Target, a DUF1934 family protein from Gemella: MNIKIITYVDNKKLLSEKYDGIYIECDKKYILEYTDKNKKKYKIVIDKNKDNVSIIKEGNSMDISGAKSLSVYGTDYGVINLETKLLNVEKLERNNFVRFEIIYKLYFSKFDSQENKLQILININS

Starting nanobody, numbered sequentially along its chain: QVQLQESGGGLVQAGGSLRLSCAASGRGFSRYIIGWFRKAPGKEREFVAAIFPGNGTTYYADSVKGRFAFSRDNAKNTVYLQMNSLKPEDTAVYYCVAERLLVIGGRYIPTPKYWGQGTQVTVSS

The predicted pose of the binder on its target:
């Protein structure tokens, strides 16, 4: 399946990426799996009740929920923990595509945050 | 875009203590990973410690673990490296370094490092 992911930070488009991957709808979850051009593996898990999103890269997991929660990121120095808060999950489905929009805050301190938006377009018929 | 100024170096006897400070100028200090590296004569620059934004997670090189303590004051745009139980092998120029923490779509994106001018630490036996 062709997967397009557009990333915004504070309403500025920073990145537009295309991947080959799979989209799976399970009983309680939507699952997206894809590999980048460097063969790094990614997994995005979206709860159908829209209260949690997990983003997983090579075993490191970022869990984003509606309450402020600690999310884990792998860096060149080690694993770090940042607070995140899920703001919105939207899904649109048509015959030939599924689109997700995921909006969350990432907190650097009590008064310093950025708003991240992922727009995910999945072409089902390719 | 961020400028760093180290202070607190000097001469100390083995077993003694020093506290290094690194003051930053520029916006967005709370979003930076701040680190200390050191360079001794005839040796490669080596990692000493790093402190992260958010909950202030710290990492130490094995050679200093348990002796050095890294802390961060976002209100003063300053970090502190408390160096205890100093050894002659700790003799080096200590550099403060800043790297903007950029996290996009569950990914950490490395950014350019900004280096201070260094402060000399000399530990006599």
């Amino acid at each position: 399946m062709n997967i397009k992911i557009i990333t915004y930070v504070d309403n500025k488009k920073l990145l537009s990426e295309k991947y080959d991957g799979i989209y799976i709808e399970c009983d309680k979850k939507y699952i997206l799996e894809y590999t980048d051009k460097n063969k790094k593996k990614y997994k995005i898990v979206i709860d159908k009740n829209k209260d949690n999103v997990s983003i997983i890269k090579e075993g490191n997991s970022m869990d984003i929920s509606g309450a402020k929660s600690l999310s884990v990121y792998g860096t060149d120095y080690g694993v770090i923990n940042l607070e995140t808060k899920l703001l919105n999950v939207e899904k649109l489905e048509r015959n030939n595509f599924v689109r997700f929009e995921i909006i969350y805050k990432l907190y650097f301190s009590k008064f310093d945050s950025q708003e991240n938006k992922l727009q995910i377009l999945i072409n089902i018929n390719s | 875009q961020v400028q760093l100024q180290e202070s607190g170096g000097g001469l100390v006897q083995a077993g003694g203590s020093l506290r290094l400070s690194c003051a930053a100028s520029g916006r967005g200090f709370s979003r930076y990973i701040i680190g200390w590296f050191r360079k001794a004569p005839g040796k490669e620059r080596e990692f000493v410690a790093a402190i992260f934004p958010g909950n202030g997670t710290t990492y130490y090189a094995d050679s200093v673990k348990g002796r050095f303590a890294f802390s961060r004051d976002n209100a003063k745009n300053t970090v502190y490296l408390q160096m205890n139980s100093l050894k002659p092998e700790d003799t080096a120029v200590y550099y403060c370094v800043a790297e903007r923490l950029l996290v996009i779509g569950g990914r950490y994106i490395p950014t350019p490092k900004y280096w201070g001018q260094g402060t000399q630490v000399t530990v006599s036996s």

The site lay mostly on strands, with target D76 and Y77 in a loop. The binder's CDR1 met target F108, D112 and S113, CDR2 lay against T75 to I80, and CDR3 reached across Y73 and L82 to T7, V9, L14 and E17. Structures and the effects of all swaps were computed, not measured. Each variant was compared with the parent, the best design up to that point.

## Variant 1: N55T

The predicted outcome of N55T, in CDR2, was no real change in binding. Asparagine and threonine both only grazed target N81, so little seemed to depend on the choice. Binder E99 lost its hydrogen bond to target Y77 without evident cost. The parent stayed.

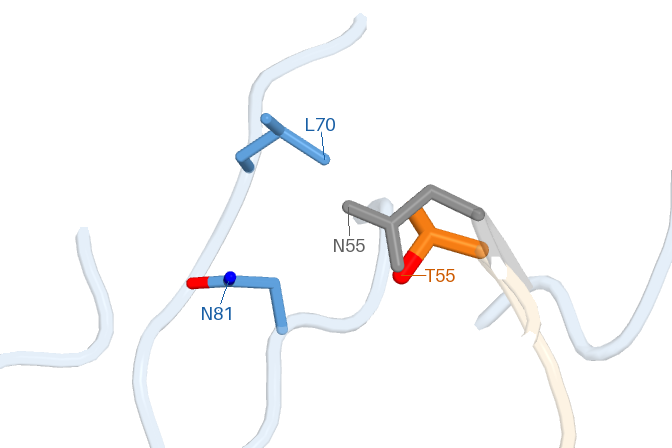
N55T near target L70 and N81, with the old side chain gray, the new one orange and target residues blue. Dashes in these pictures mark polar contacts in a single prediction; the text follows the consensus of the predictions, so the two can differ.

## Variant 2: L102I

Modelled engagement of the target persisted unchanged with L102I, in CDR3. Leucine had made no consistent contact, and its isomer merely brushed target V9, L14 and Q114. Binder V103 gained a backbone hydrogen bond to target N116, but the swap was not kept.

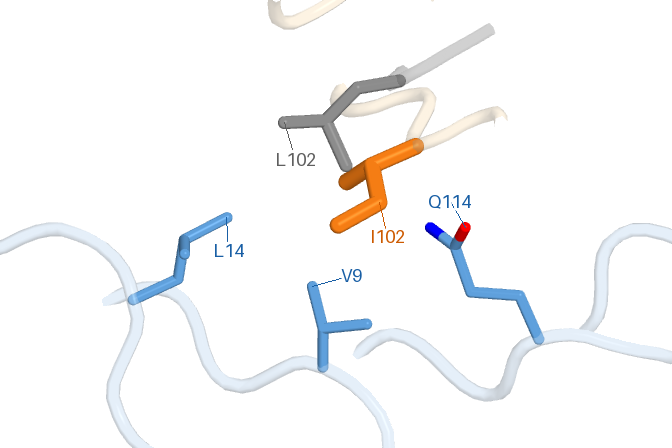
L102I beside target V9, L14 and Q114.

## Variant 3: G54A

The G54A variant's affinity was estimated to be close to the parent's. This CDR2 glycine had formed a backbone hydrogen bond with target F108, whereas alanine rested against that residue, apparently an even trade. The parent was retained.

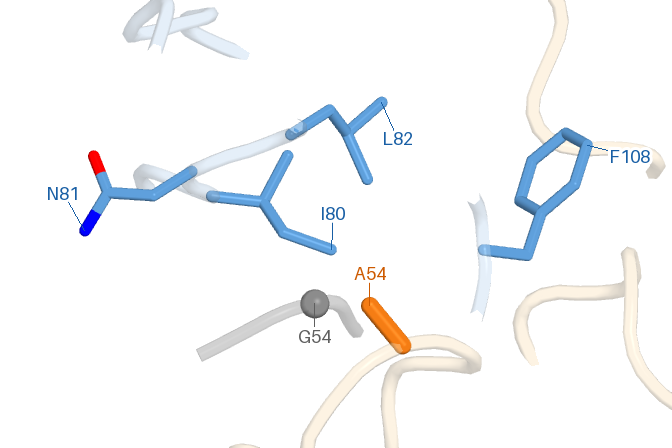
G54A among target I80, N81, L82 and F108.

## Variant 4: R31F+I104T

R31F+I104T was expected to bind on par with the parent. In CDR1, phenylalanine preserved the packing on target F108 but gave up arginine's salt bridge to D112 and hydrogen bond to the S113 backbone. In CDR3, threonine held target T7 but lost V9 and L14. New contacts from binder F37 and A50 to target Y77 may have compensated. Neither swap was kept.

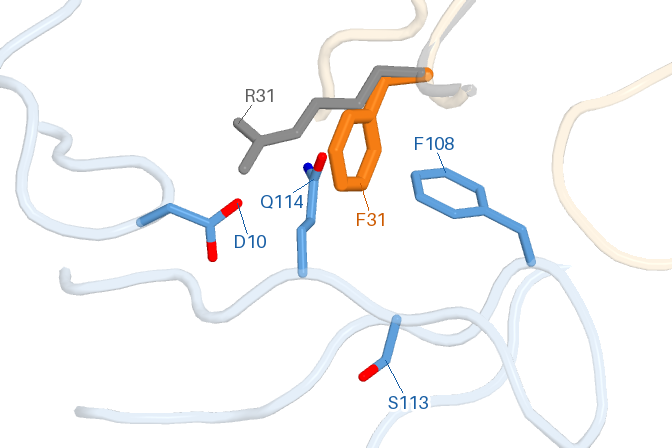
R31F near target F108, S113 and Q114, with the old binder superimposed on the new complex.

## Variant 5: S30R+G54W

For S30R+G54W, the computed outcome was a loss of binding. The variant could not be placed reliably on the target, leaving no new contacts to read. In the parent, S30 in CDR1 had hydrogen-bonded to target D112, and G54 had sat close against the F108 backbone. Either larger side chain might have crowded this edge, and both were dropped.

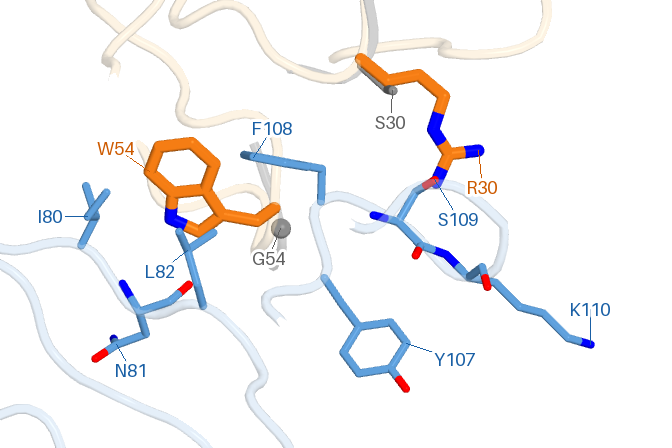
S30R+G54W overlaid on the parent's complex, near target L82, F108, S109 and K110.

## Variant 6: R31L+K113L

Predicted engagement waned with R31L+K113L, and the model found no dependable binding arrangement. Leucine could supply neither R31's salt bridge to target D112 nor the hydrogen bond from K113, in CDR3, to target Y77. Since variant 4 had tolerated losing that bridge, its absence alone was an unlikely explanation. The pair was discarded.

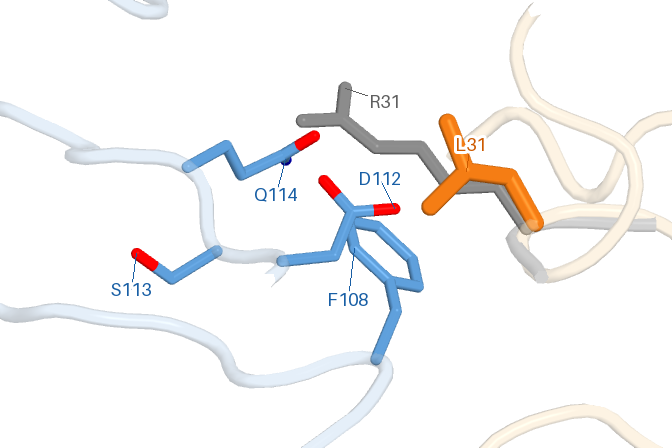
R31L overlaid on the parent's complex, beside target F108, D112, S113 and Q114.

## Variant 7: I104L+R107E

Estimated affinity for I104L+R107E, both in CDR3, stayed near the parent's. Leucine covered target T7, V9 and L14 as isoleucine had. R107 had paired with target E17 and leaned on Y42, while glutamate formed a salt bridge with K57 instead. Having partners of both charges nearby probably made the reversal tolerable. The parent stayed.

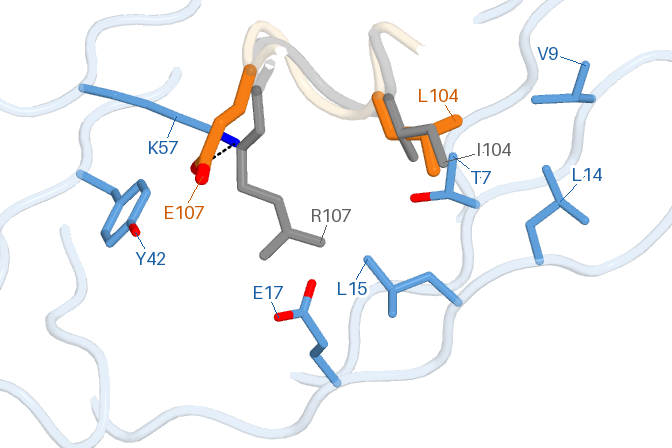
I104L+R107E with target T7, V9, L14, E17, Y42 and K57.

## Variant 8: G54S+P110S

G54S+P110S was expected to bind more weakly than the parent, and its position on the target was uncertain. G54 had bonded to the target F108 backbone, while P110, in CDR3, had no stable contact. Serine might have disturbed the CDR2 turn, or removing proline might have loosened CDR3, but the contacts could not say. Neither swap was kept.

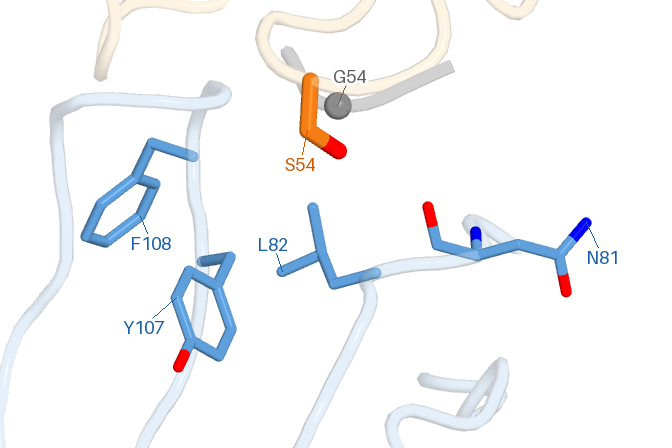
G54S overlaid on the parent's complex, near target N81, L82 and F108.

## Variant 9: R107P

R107P made no real difference to predicted binding. Proline gave up the salt bridge to target E17 and settled against I5, Y19 and Y34 as the binder shifted. Binder I104 gained a backbone hydrogen bond to target Y104, while G54 lost its bond to target F108. Position 107 thus seemed not to need a charge. The parent was retained.

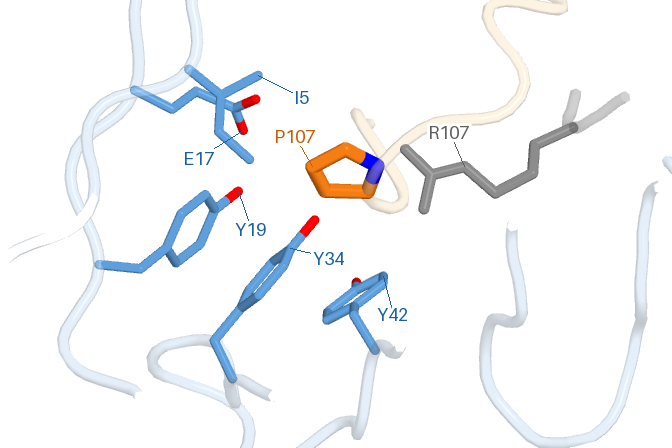
R107P among target I5, E17, Y19, Y34 and Y42, with the old binder superimposed on the new complex.

## Variant 10: S30E+G54H

Modelled engagement fell with S30E+G54H, which yielded no trustworthy complex. Glutamate could have been repelled by target D112, serine's former partner, and histidine could have crowded the approach to target F108. The two effects were not separable, and the pair was dropped.

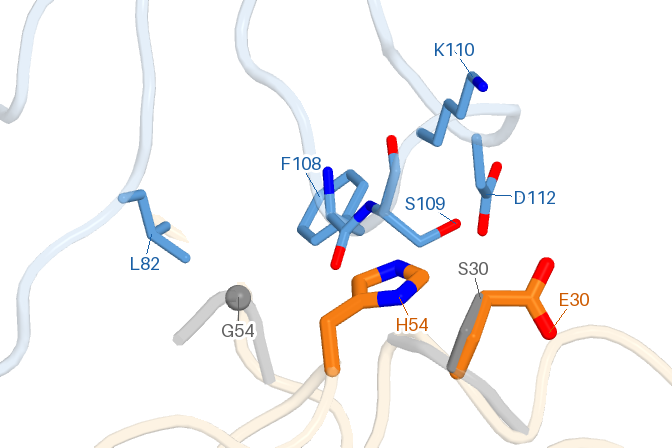
S30E+G54H overlaid on the parent's complex, near target F108, K110 and D112.

## Variant 11: L101I

The L101I variant's affinity was estimated to match the parent's. This CDR3 leucine had touched target I80 and L82, and isoleucine touched I80 and F108. One hydrophobic contact apparently substituted for another, and the swap was not kept.

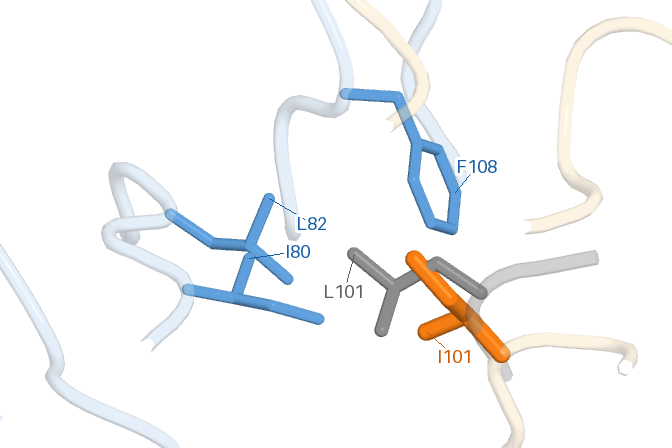
L101I beside target I80, L82 and F108.

## Variant 12: V103A+G105V

V103A+G105V, in CDR3, was expected to bind more strongly than the parent. Alanine kept valine's contact with target Y73, added L106, and made backbone hydrogen bonds to Q114 and N116. G105 had only skimmed target I55 and Y104, whereas valine nestled among I55, M62, I64, Y73 and Y104, with a backbone hydrogen bond to Y104. Trimming one side chain and enlarging the other plausibly seated the loop better on this hydrophobic surface, though neither was tested alone. This became the parent.

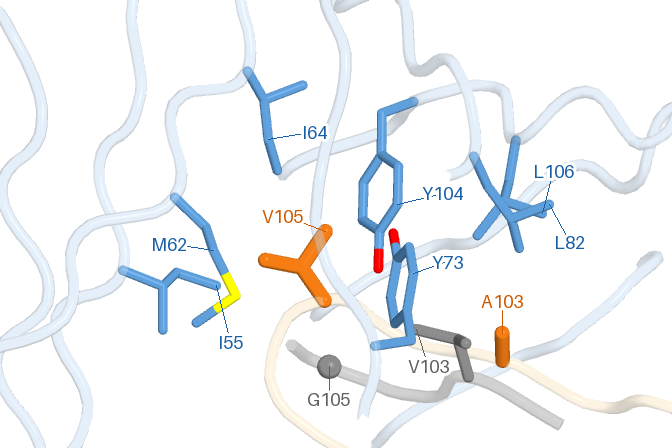
V103A+G105V among target I55, M62, I64, Y73, Y104 and L106.

## Variant 13: P53A

The predicted outcome of P53A, in CDR2, was a gain in binding. Proline had lain against target F108, yet alanine made no lasting contact. Neighboring binder F52 moved from target T75 and Y77 to L82 and F108, binder I33 picked up T75, and G54 lost its backbone bond. The benefit was probably indirect, with a freer loop letting F52 reach a more hydrophobic patch. The swap was carried forward.

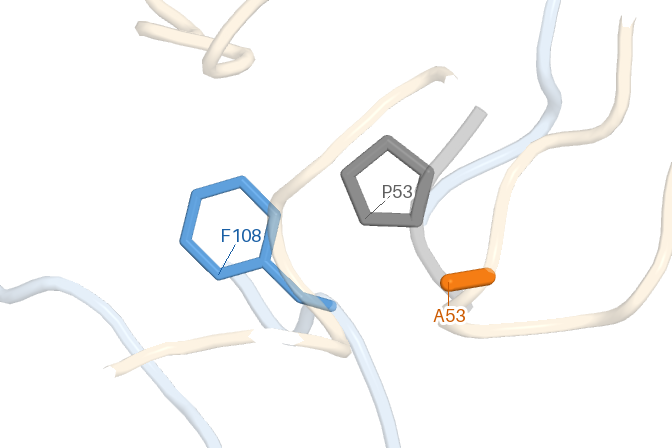
P53A next to target F108.

## Variant 14: I104T+V105K

Computed engagement waned with I104T+V105K. Threonine held target T7 but lost L14. Lysine kept the backbone bond to target Y104, but its side chain left I55 and Y104 for I5, L118 and a salt bridge with E17. Because I104T had been tolerated in variant 4, albeit on an earlier parent, losing valine's hydrophobic fit was the likelier cause. Both swaps were dropped.

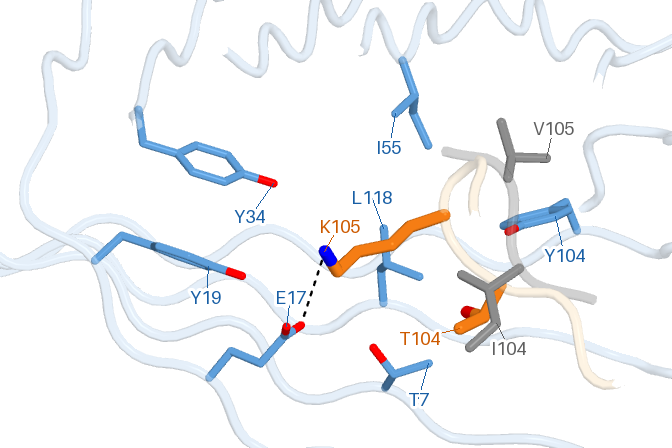
I104T+V105K with target T7, E17, I55, Y104 and L118.

## Variant 15: A50Y+I104S

Affinity for A50Y+I104S was estimated to be lower than the parent's. In CDR2, tyrosine met target Y77 as alanine had, but binder I33 lost its hold on that ring. Serine replaced isoleucine's packing against target T7 and L14 with a hydrogen bond to T7. Crowding around Y77 or reduced hydrophobic cover could have been responsible. The parent stayed.

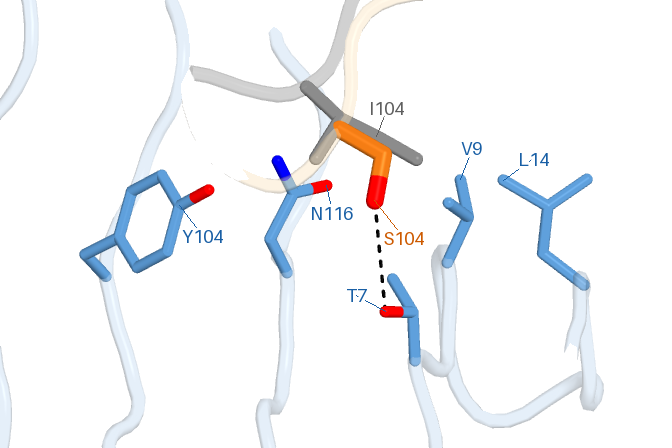
I104S near target T7, V9 and L14.

## Variant 16: Y108F+I109V

Y108F+I109V, in CDR3, was expected to bind far more strongly than the parent. Tyrosine had touched target T75 and hydrogen-bonded to D76. Phenylalanine, lacking the hydroxyl, lay among target Y73, T75, I80 and L82, and binder I104 gained a backbone bond to Y73. Position 109 stayed peripheral, brushing target L15 before and after. Better burial of the ring was the likelier explanation, although the swaps were not separated. Both were kept.

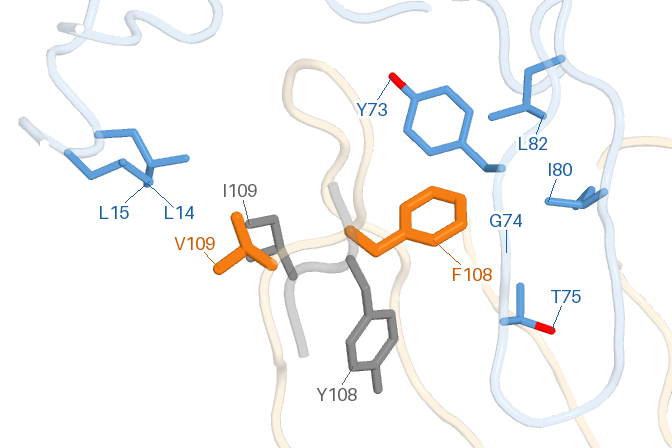
Y108F+I109V with target L14, L15, Y73, T75, I80 and L82.

## What the predictions favor

The best design combined P53A+V103A+G105V+Y108F+I109V and was predicted to bind far better than the start, with a confidently modelled interface.

Final nanobody: QVQLQESGGGLVQAGGSLRLSCAASGRGFSRYIIGWFRKAPGKEREFVAAIFAGNGTTYYADSVKGRFAFSRDNAKNTVYLQMNSLKPEDTAVYYCVAERLLAIVGRFVPTPKYWGQGTQVTVSS

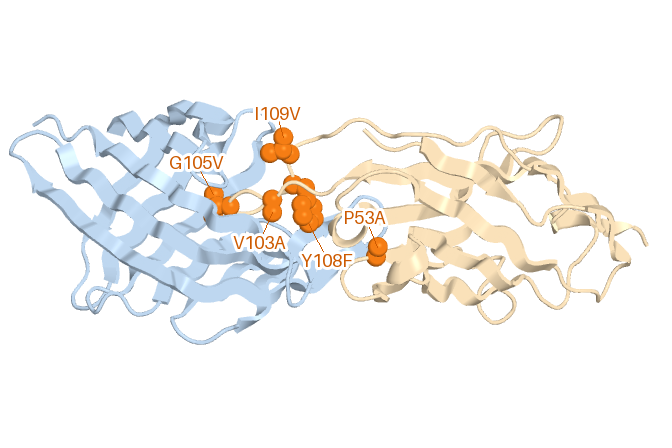
The final complex, with the target pale blue, the binder pale orange and the changed side chains as orange spheres.

The predictions favored hydrophobic side chains fitted to the target's strands. In CDR3, that meant phenylalanine at 108 against target Y73, T75, I80 and L82, alanine at 103, and valine at 105 against I55 and L118. Backbone hydrogen bonds tied binder residues 103 to 105 to target Y73, Y104, Q114 and N116. In CDR2, alanine at 53 was preferred to proline, with F52 covering target I80, L82 and F108. Binder I33, F37, F47, A50 and Y59 surrounded target Y77.

Binder S30 and R31 held target D112, and R107 paired with E17, though both salt bridges appeared replaceable. Isoleucine or leucine suited binder position 104. The changes to avoid, all seen only in paired swaps, were lysine at 105, large charged residues at 30, tryptophan, histidine or serine at 54, and the combinations A50Y+I104S and R31L+K113L.